User: The target is a DUF1330 domain-containing protein from Alphaproteobacteria.

Target sequence: MLILAQFDLASADMALFELYENQVLGLLAKYGGKVRERVRSTDNGRELHLLEFPDAGALDAFRADPDRAALQPLWLKTGATSSLTEVHRLSHP

Starting minibinder: SKNSERYLKISFRPEYEKNGKKKEAEVEAIYDKETKVLFVEILAPNLSKKEKREILEKFLKYFEEKGIDENIIKQLKELIELLK

The two are predicted to dock like this:
Amino acid sequence: MLILAQFDLASADMALFELYENQVLGLLAKYGGKVRERVRSTDNGRELHLLEFPDAGALDAFRADPDRAALQPLWLKTGATSSLTEVHRLSHP
Amino acid sequence: SKNSERYLKISFRPEYEKNGKKKEAEVEAIYDKETKVLFVEILAPNLSKKEKREILEKFLKYFEEKGIDENIIKQLKELIELLK
């Protein structure tokens, strides 16, 4: 299962965002999740992660992880926003 | 599936005001019935602390109107307090 995570960082406290991100990405392995790509725009205003999970149940468990939930106060202080979209790879021309 | 029995998923699209204009956010919650822990995501760009609080207060009203469990209500209220 392939997930595109998108972050709007235009108003974000980047030090807090990176502190949050380092901890949350560290939880992926618990559910078999992997970071396939991690990129940030050159103006630092946007970031994208391509995440892969074994299945939808693994994604749900990651989203509801108690350690991730305990980071909600930190997340709210970052000023960042996010979305998750299920995606699939396209072939190359 | 077994995950639908364990997790309560709720989404809502409240309106909020930014620079005098009405905008719409998407707010998503996932509640784990085994751990009793709520997670909430606000899906909108460039949100101030006040804007996040306004959005979550509307989500709370939606929860109250739907008769959502009091533990879930309590946890959402705790998140809103962090934004005051």

Expert: Every structure and outcome here is predicted, and none comes from measurement.

User: The binder's F39, on strand 5, rests against the target's R68, A69 and Q72. Does F39W strengthen the binder's hold?

Expert: No, predicted binding stays roughly where it was. The larger ring keeps those contacts and reaches target W75 without evident benefit, so F39 stays.

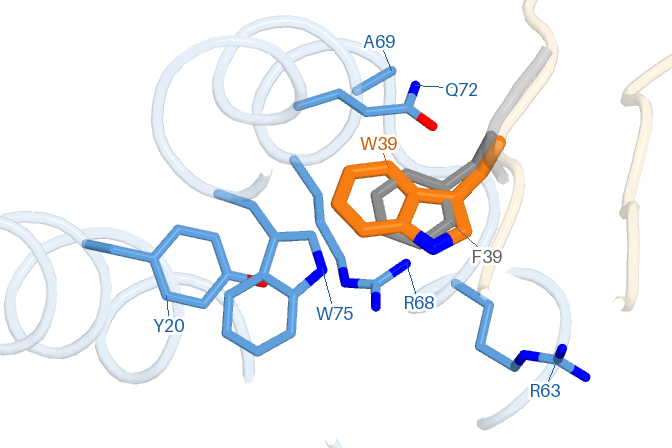
F39W, with the old side chain gray, the new one orange, and target Y20, R63, R68, A69, Q72 and W75 blue. In every panel, a dashed line is a polar contact in that particular model; the discussion ignores those that don't recur across predictions.

User: Binder loop residue L47 lies against target T81. L47M would impair recognition. True?

Expert: Not true; predicted recognition stays steady. Methionine only grazes T81, but may be an adequate hydrophobic substitute within the loop. The parent sequence is unchanged.

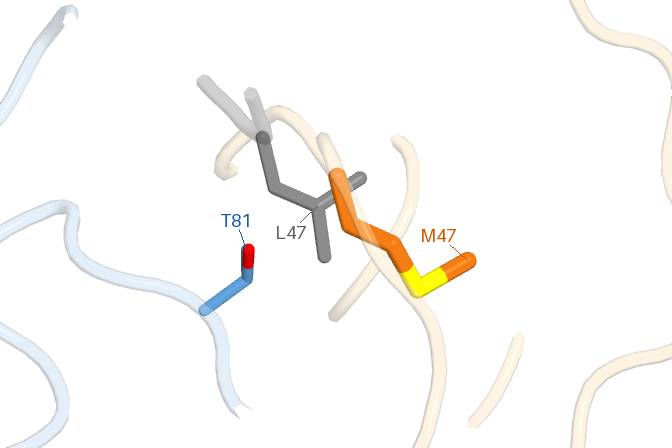
L47M beside target T81.

User: P45, in the same loop, hardly reaches target D8 and T81. How would a candidate carrying P45L fare?

Expert: Likely far better, and it becomes the parent sequence. Leucine settles against the target's strand residues Q6, F7, D8, S82 and S83. Binder A44 trades its hydrogen bond to target T81 for a backbone-to-backbone one with S82, while binder L43 gains target L84 and binder F39 gains target R63. Leucine probably covers more of the sheet, and removing proline may free the loop to pair with it.

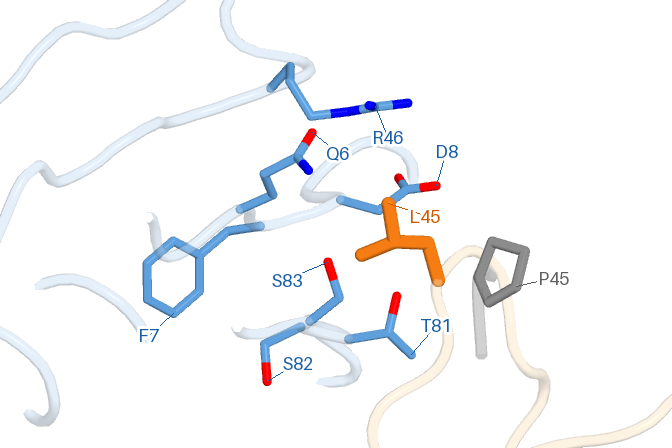
P45L with target Q6, F7, D8, R46, T81, S82 and S83.

User: Binder F39 now touches target R63 as well as R68, A69 and Q72. Is F39W predicted to be the better binder here?

Expert: No, predicted worse. Tryptophan keeps the other contacts but loses R63. Its bulk may fit poorly now that the loop sits differently.

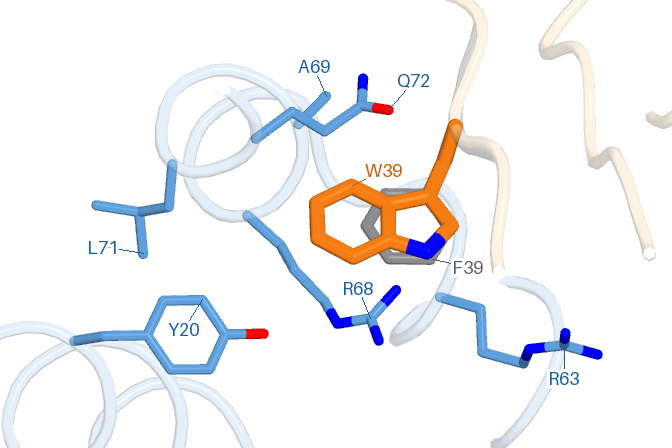
F39W with target Y20, R63, R68, A69, L71 and Q72.

User: Y7, on the binder's first strand, covers target D60 and A64. Does Y7I strengthen binding?

Expert: No, predicted binding gets weaker. Isoleucine reaches only A64, binder I30 also loses D60, and binder K9 comes near the similarly charged target R63. The long tyrosine side chain seems to help position this edge of the interface.

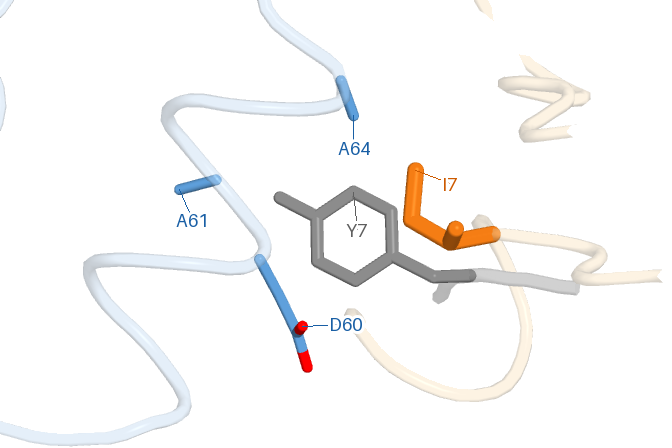
Y7I with target D60, A61 and A64.

User: L79, on binder helix 3, meets target Q72. L79I would impair recognition. True?

Expert: Not true; recognition is expected to hold steady. Isoleucine only brushes target Q72 and L76, suggesting that close contact here is not essential. L79 stays.

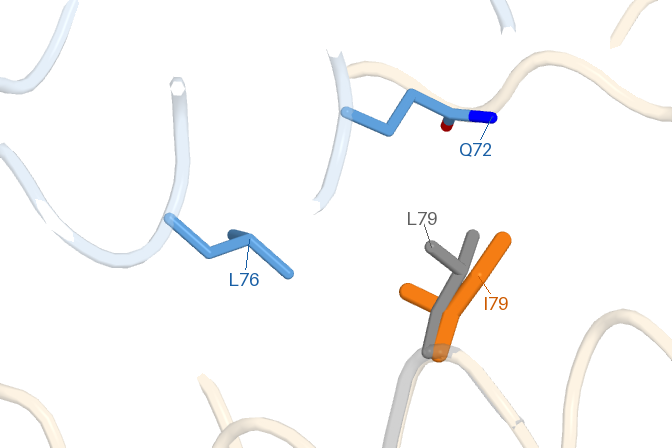
L79I with target Q72 and L76.

User: Binder V40, on strand 5, hydrogen-bonds through its backbone to target Q72. How would V40N fare against the parent sequence?

Expert: Likely far worse, and the prediction finds no reliable placement on the target. Asparagine has the same backbone groups, so the cause may be indirect: a polar side chain replacing strand-favoring valine could unsettle the binder's fold.

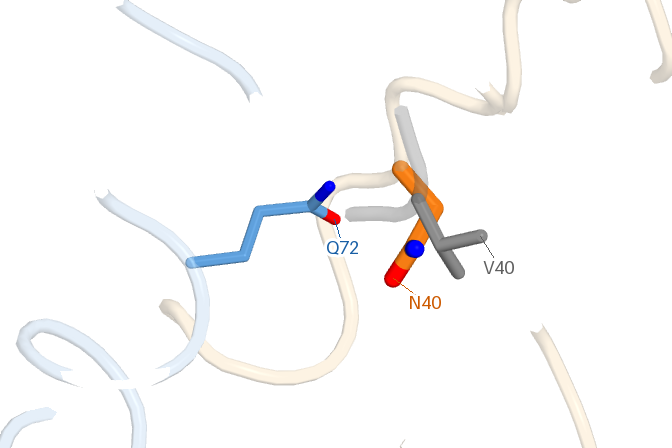
V40N laid onto the parent sequence's pose, beside target Q72.

User: Back at binder L79, next to target Q72, is L79F predicted to be the better binder?

Expert: No, predicted worse. Phenylalanine contacts both Q72 and L76 on the target, but binder I30 loses target D60. Since isoleucine is tolerated, the larger ring may be nudging the binder out of position.

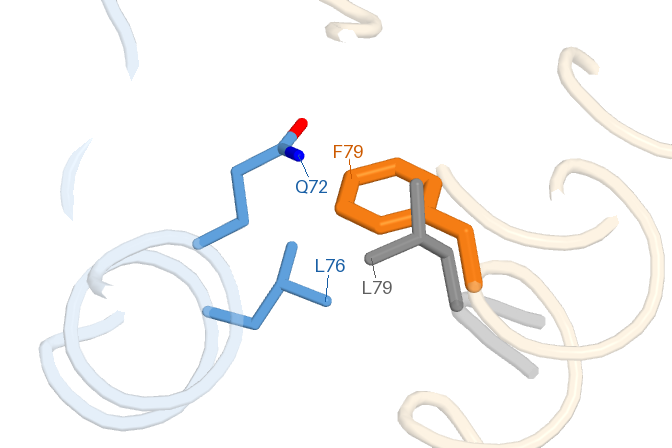
L79F with target Q72 and L76.

User: L82, on binder helix 3, leans on target P73 and L76. Does L82E strengthen the hold?

Expert: No, modelled binding stays about level, and L82 remains. Glutamate keeps P73 and loses L76. The site may be exposed enough to tolerate a charge.

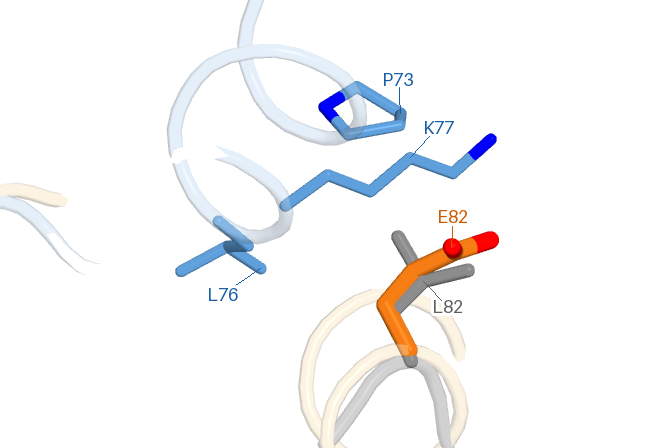
L82E with target P73, L76 and K77.

User: Binder loop residue L43 contacts target S83 and L84. L43Y would impair recognition. True?

Expert: True, recognition is predicted to suffer. Tyrosine keeps both contacts and hydrogen-bonds to target R63, which loses contact with binder F39. The new bond may not repay the cost of fitting a larger, more polar group.

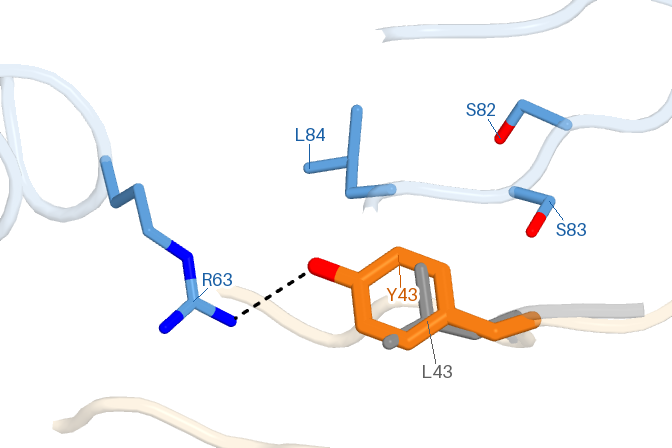
L43Y with target R63, S82, S83 and L84.

User: Binder L82 still touches target P73 and L76. Were the binder to carry L82V, how would it fare?

Expert: Likely better, and this candidate becomes the parent sequence. Valine keeps both contacts and adds target K77. Its compact shape probably sits more snugly against the target helix.

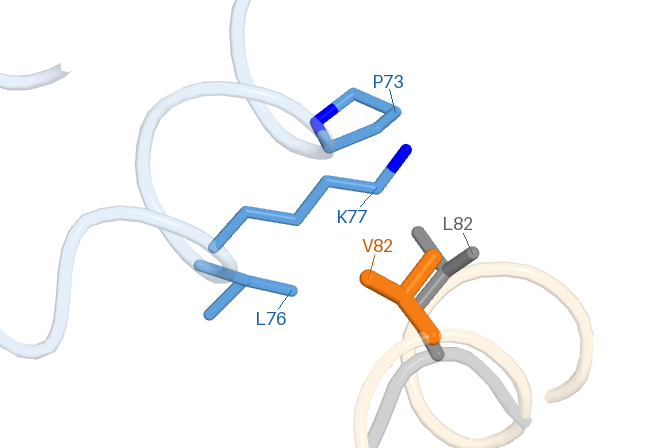
L82V with target P73, L76 and K77.

User: With V82 in place, binder F39 meets target R63, R68, A69 and Q72. Is F39W predicted to be better in this setting?

Expert: No, predicted worse. The ring loses R63, although binder V37 gains target A69 and binder E41 gains target L84. Those shifts may reflect the interface adjusting to an oversized side chain.

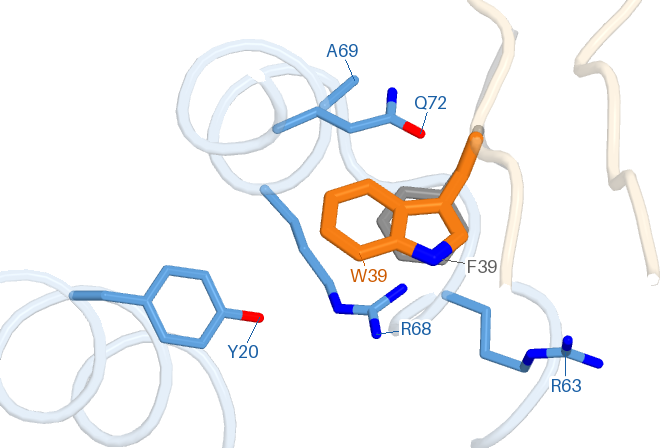
F39W with target Y20, R63, R68, A69 and Q72.

User: S4, on binder helix 1, makes no lasting contact with the target. Does S4N strengthen binding?

Expert: No, predicted binding is about the same, so S4 stays. Asparagine finds no stable partner either, which probably explains the result. Elsewhere, binder L45 regains a variable contact with target Q6.

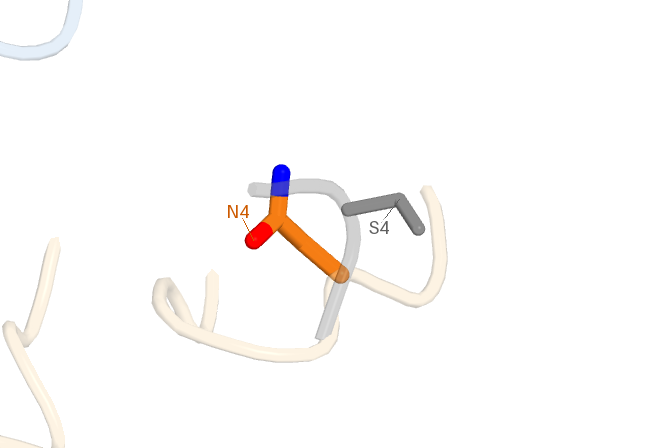
S4N, with no target residue close enough to draw.

User: Binder L47 still lies against target T81. L47S would impair recognition. True?

Expert: True, and the predicted loss is large. Serine scarcely reaches T81, and the backbone bond between binder A44 and target S82 disappears. Binder L43 and F39 also lose target L84 and R63, respectively. Methionine loosens the T81 contact without penalty in the starting design, so hydrophobic bulk supporting the loop may be what matters.

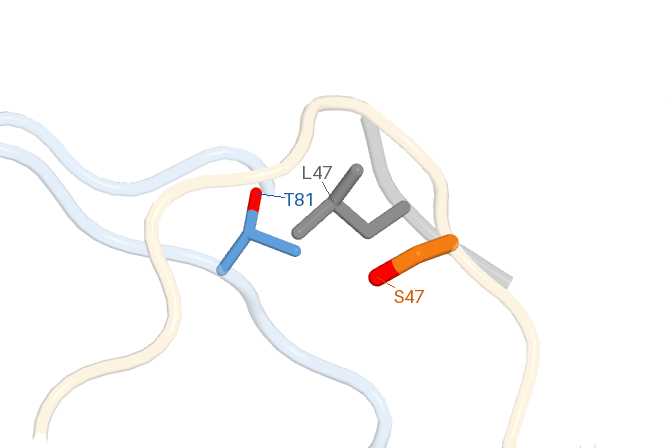
L47S beside target T81.

User: How would F39L fare, replacing the binder ring that meets target R63, R68, A69 and Q72?

Expert: Likely on par with the parent sequence, which keeps F39. Leucine holds all but R63. Tryptophan loses that same contact, so size is a more plausible explanation for its penalty than the loss of R63 alone.

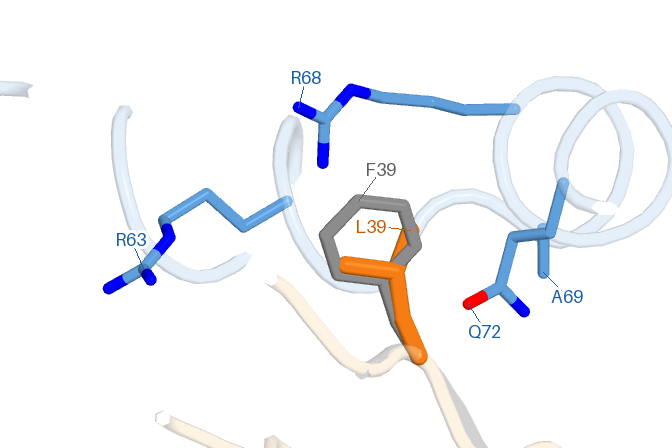
F39L with target R63, R68, A69 and Q72.

User: Binder loop residue A44 pairs its backbone with that of target S82. Is A44D predicted to be the better binder?

Expert: Yes, predicted better, and it joins the parent sequence. The backbone bond persists, binder L45 picks up target Q6, and binder F39 loses target A69. Aspartate makes no new contact itself, so the contacts leave the gain unexplained; it may favor the loop's bound shape.

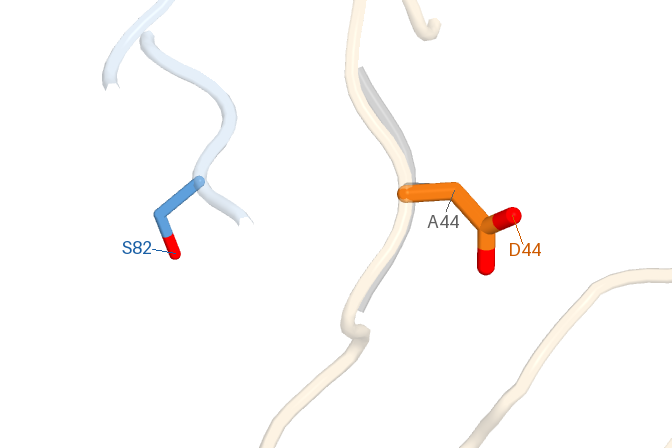
A44D beside target S82.

User: Next to D44, binder L43 now rests on target L84. Does L43Y strengthen the hold here?

Expert: No, computed binding gets weaker. Tyrosine keeps L84 and again bonds to target R63. Binder F39 trades target R63 for A69, and binder L45 loses target Q6. The ring may disturb how its neighbors fit.

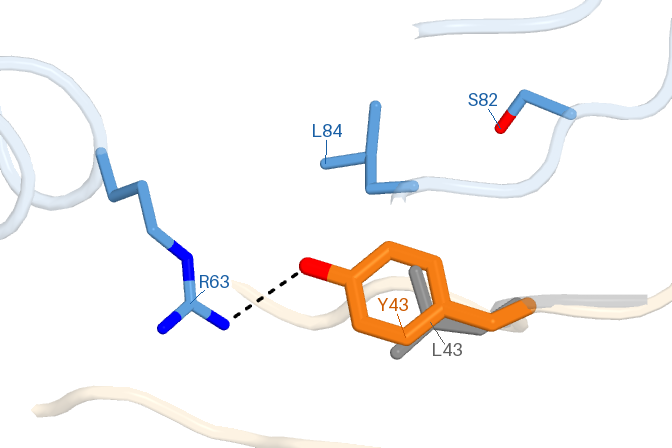
L43Y with target R63, S82 and L84.

User: Binder F39 currently contacts target R63, R68 and Q72. F39W would impair recognition. True?

Expert: True, recognition is expected to be impaired. Tryptophan exchanges R63 for target A69, which binder V37 also reaches. Excess bulk remains the likely reason.

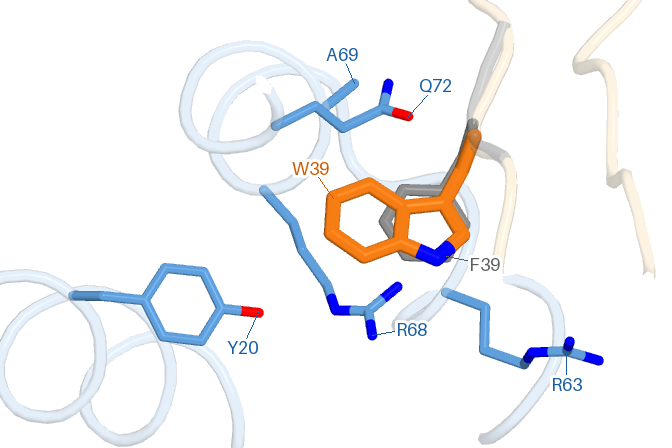
F39W with target Y20, R63, R68, A69 and Q72.

User: E64, on binder helix 2, has no consistent target partner. How would E64K fare?

Expert: Likely on par with the parent sequence, so E64 stays. Lysine does not engage the target either, which is probably why reversing the charge matters little.

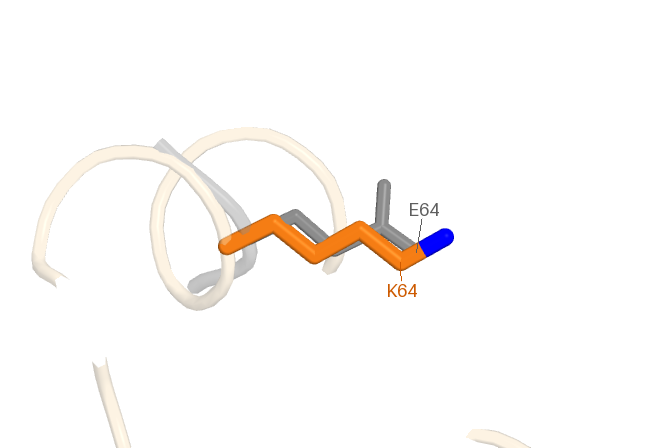
E64K, with no target residue close enough to draw.

User: Which candidate is best overall?

Expert: The one carrying A44D+P45L+L82V, which is predicted to bind far better than the start and has a confidently modelled interface.

Final sequence: SKNSERYLKISFRPEYEKNGKKKEAEVEAIYDKETKVLFVEILDLNLSKKEKREILEKFLKYFEEKGIDENIIKQLKELIEVLK

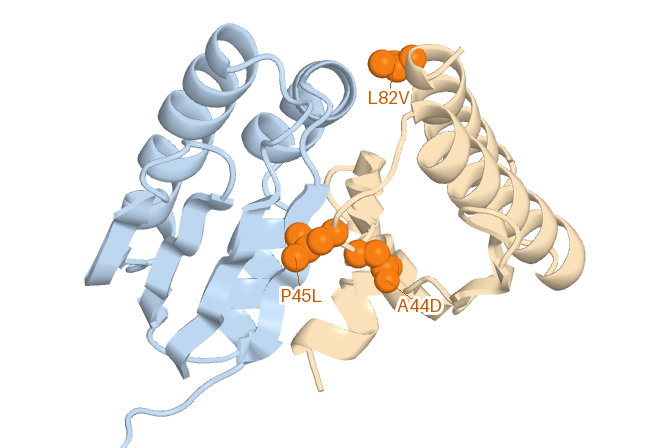
The whole final complex, with the target pale blue, the binder pale orange, and the side chains changed by A44D+P45L+L82V as orange spheres.

User: What does this target want from a binder?

Expert: The predictions favor a binder loop fitted against the target's strands. That means leucine at 45 across target Q6, F7, D8, S82 and S83, aspartate at 44 with its backbone paired to target S82, leucine at 43 on target L84, and a sizeable hydrophobic residue at 47 by target T81.

Along the target's helices, they favor binder Y7 over target D60 and A64, phenylalanine or leucine at 39, and valine at 40, whose backbone joins that of binder L38 in bonding to target Q72. Leucine or isoleucine suits binder position 79, and compact valine suits 82, against target P73, L76 and K77. The modelled interface also keeps salt bridges from binder K9 to target D60, binder E28 to target R63, and binder E41 to target R63 and R68, though no substitution tests them.

In the binder, the predictions argue against larger aromatics at 39, 43 and 79, isoleucine at 7, and especially small polar residues such as asparagine at 40 or serine at 47.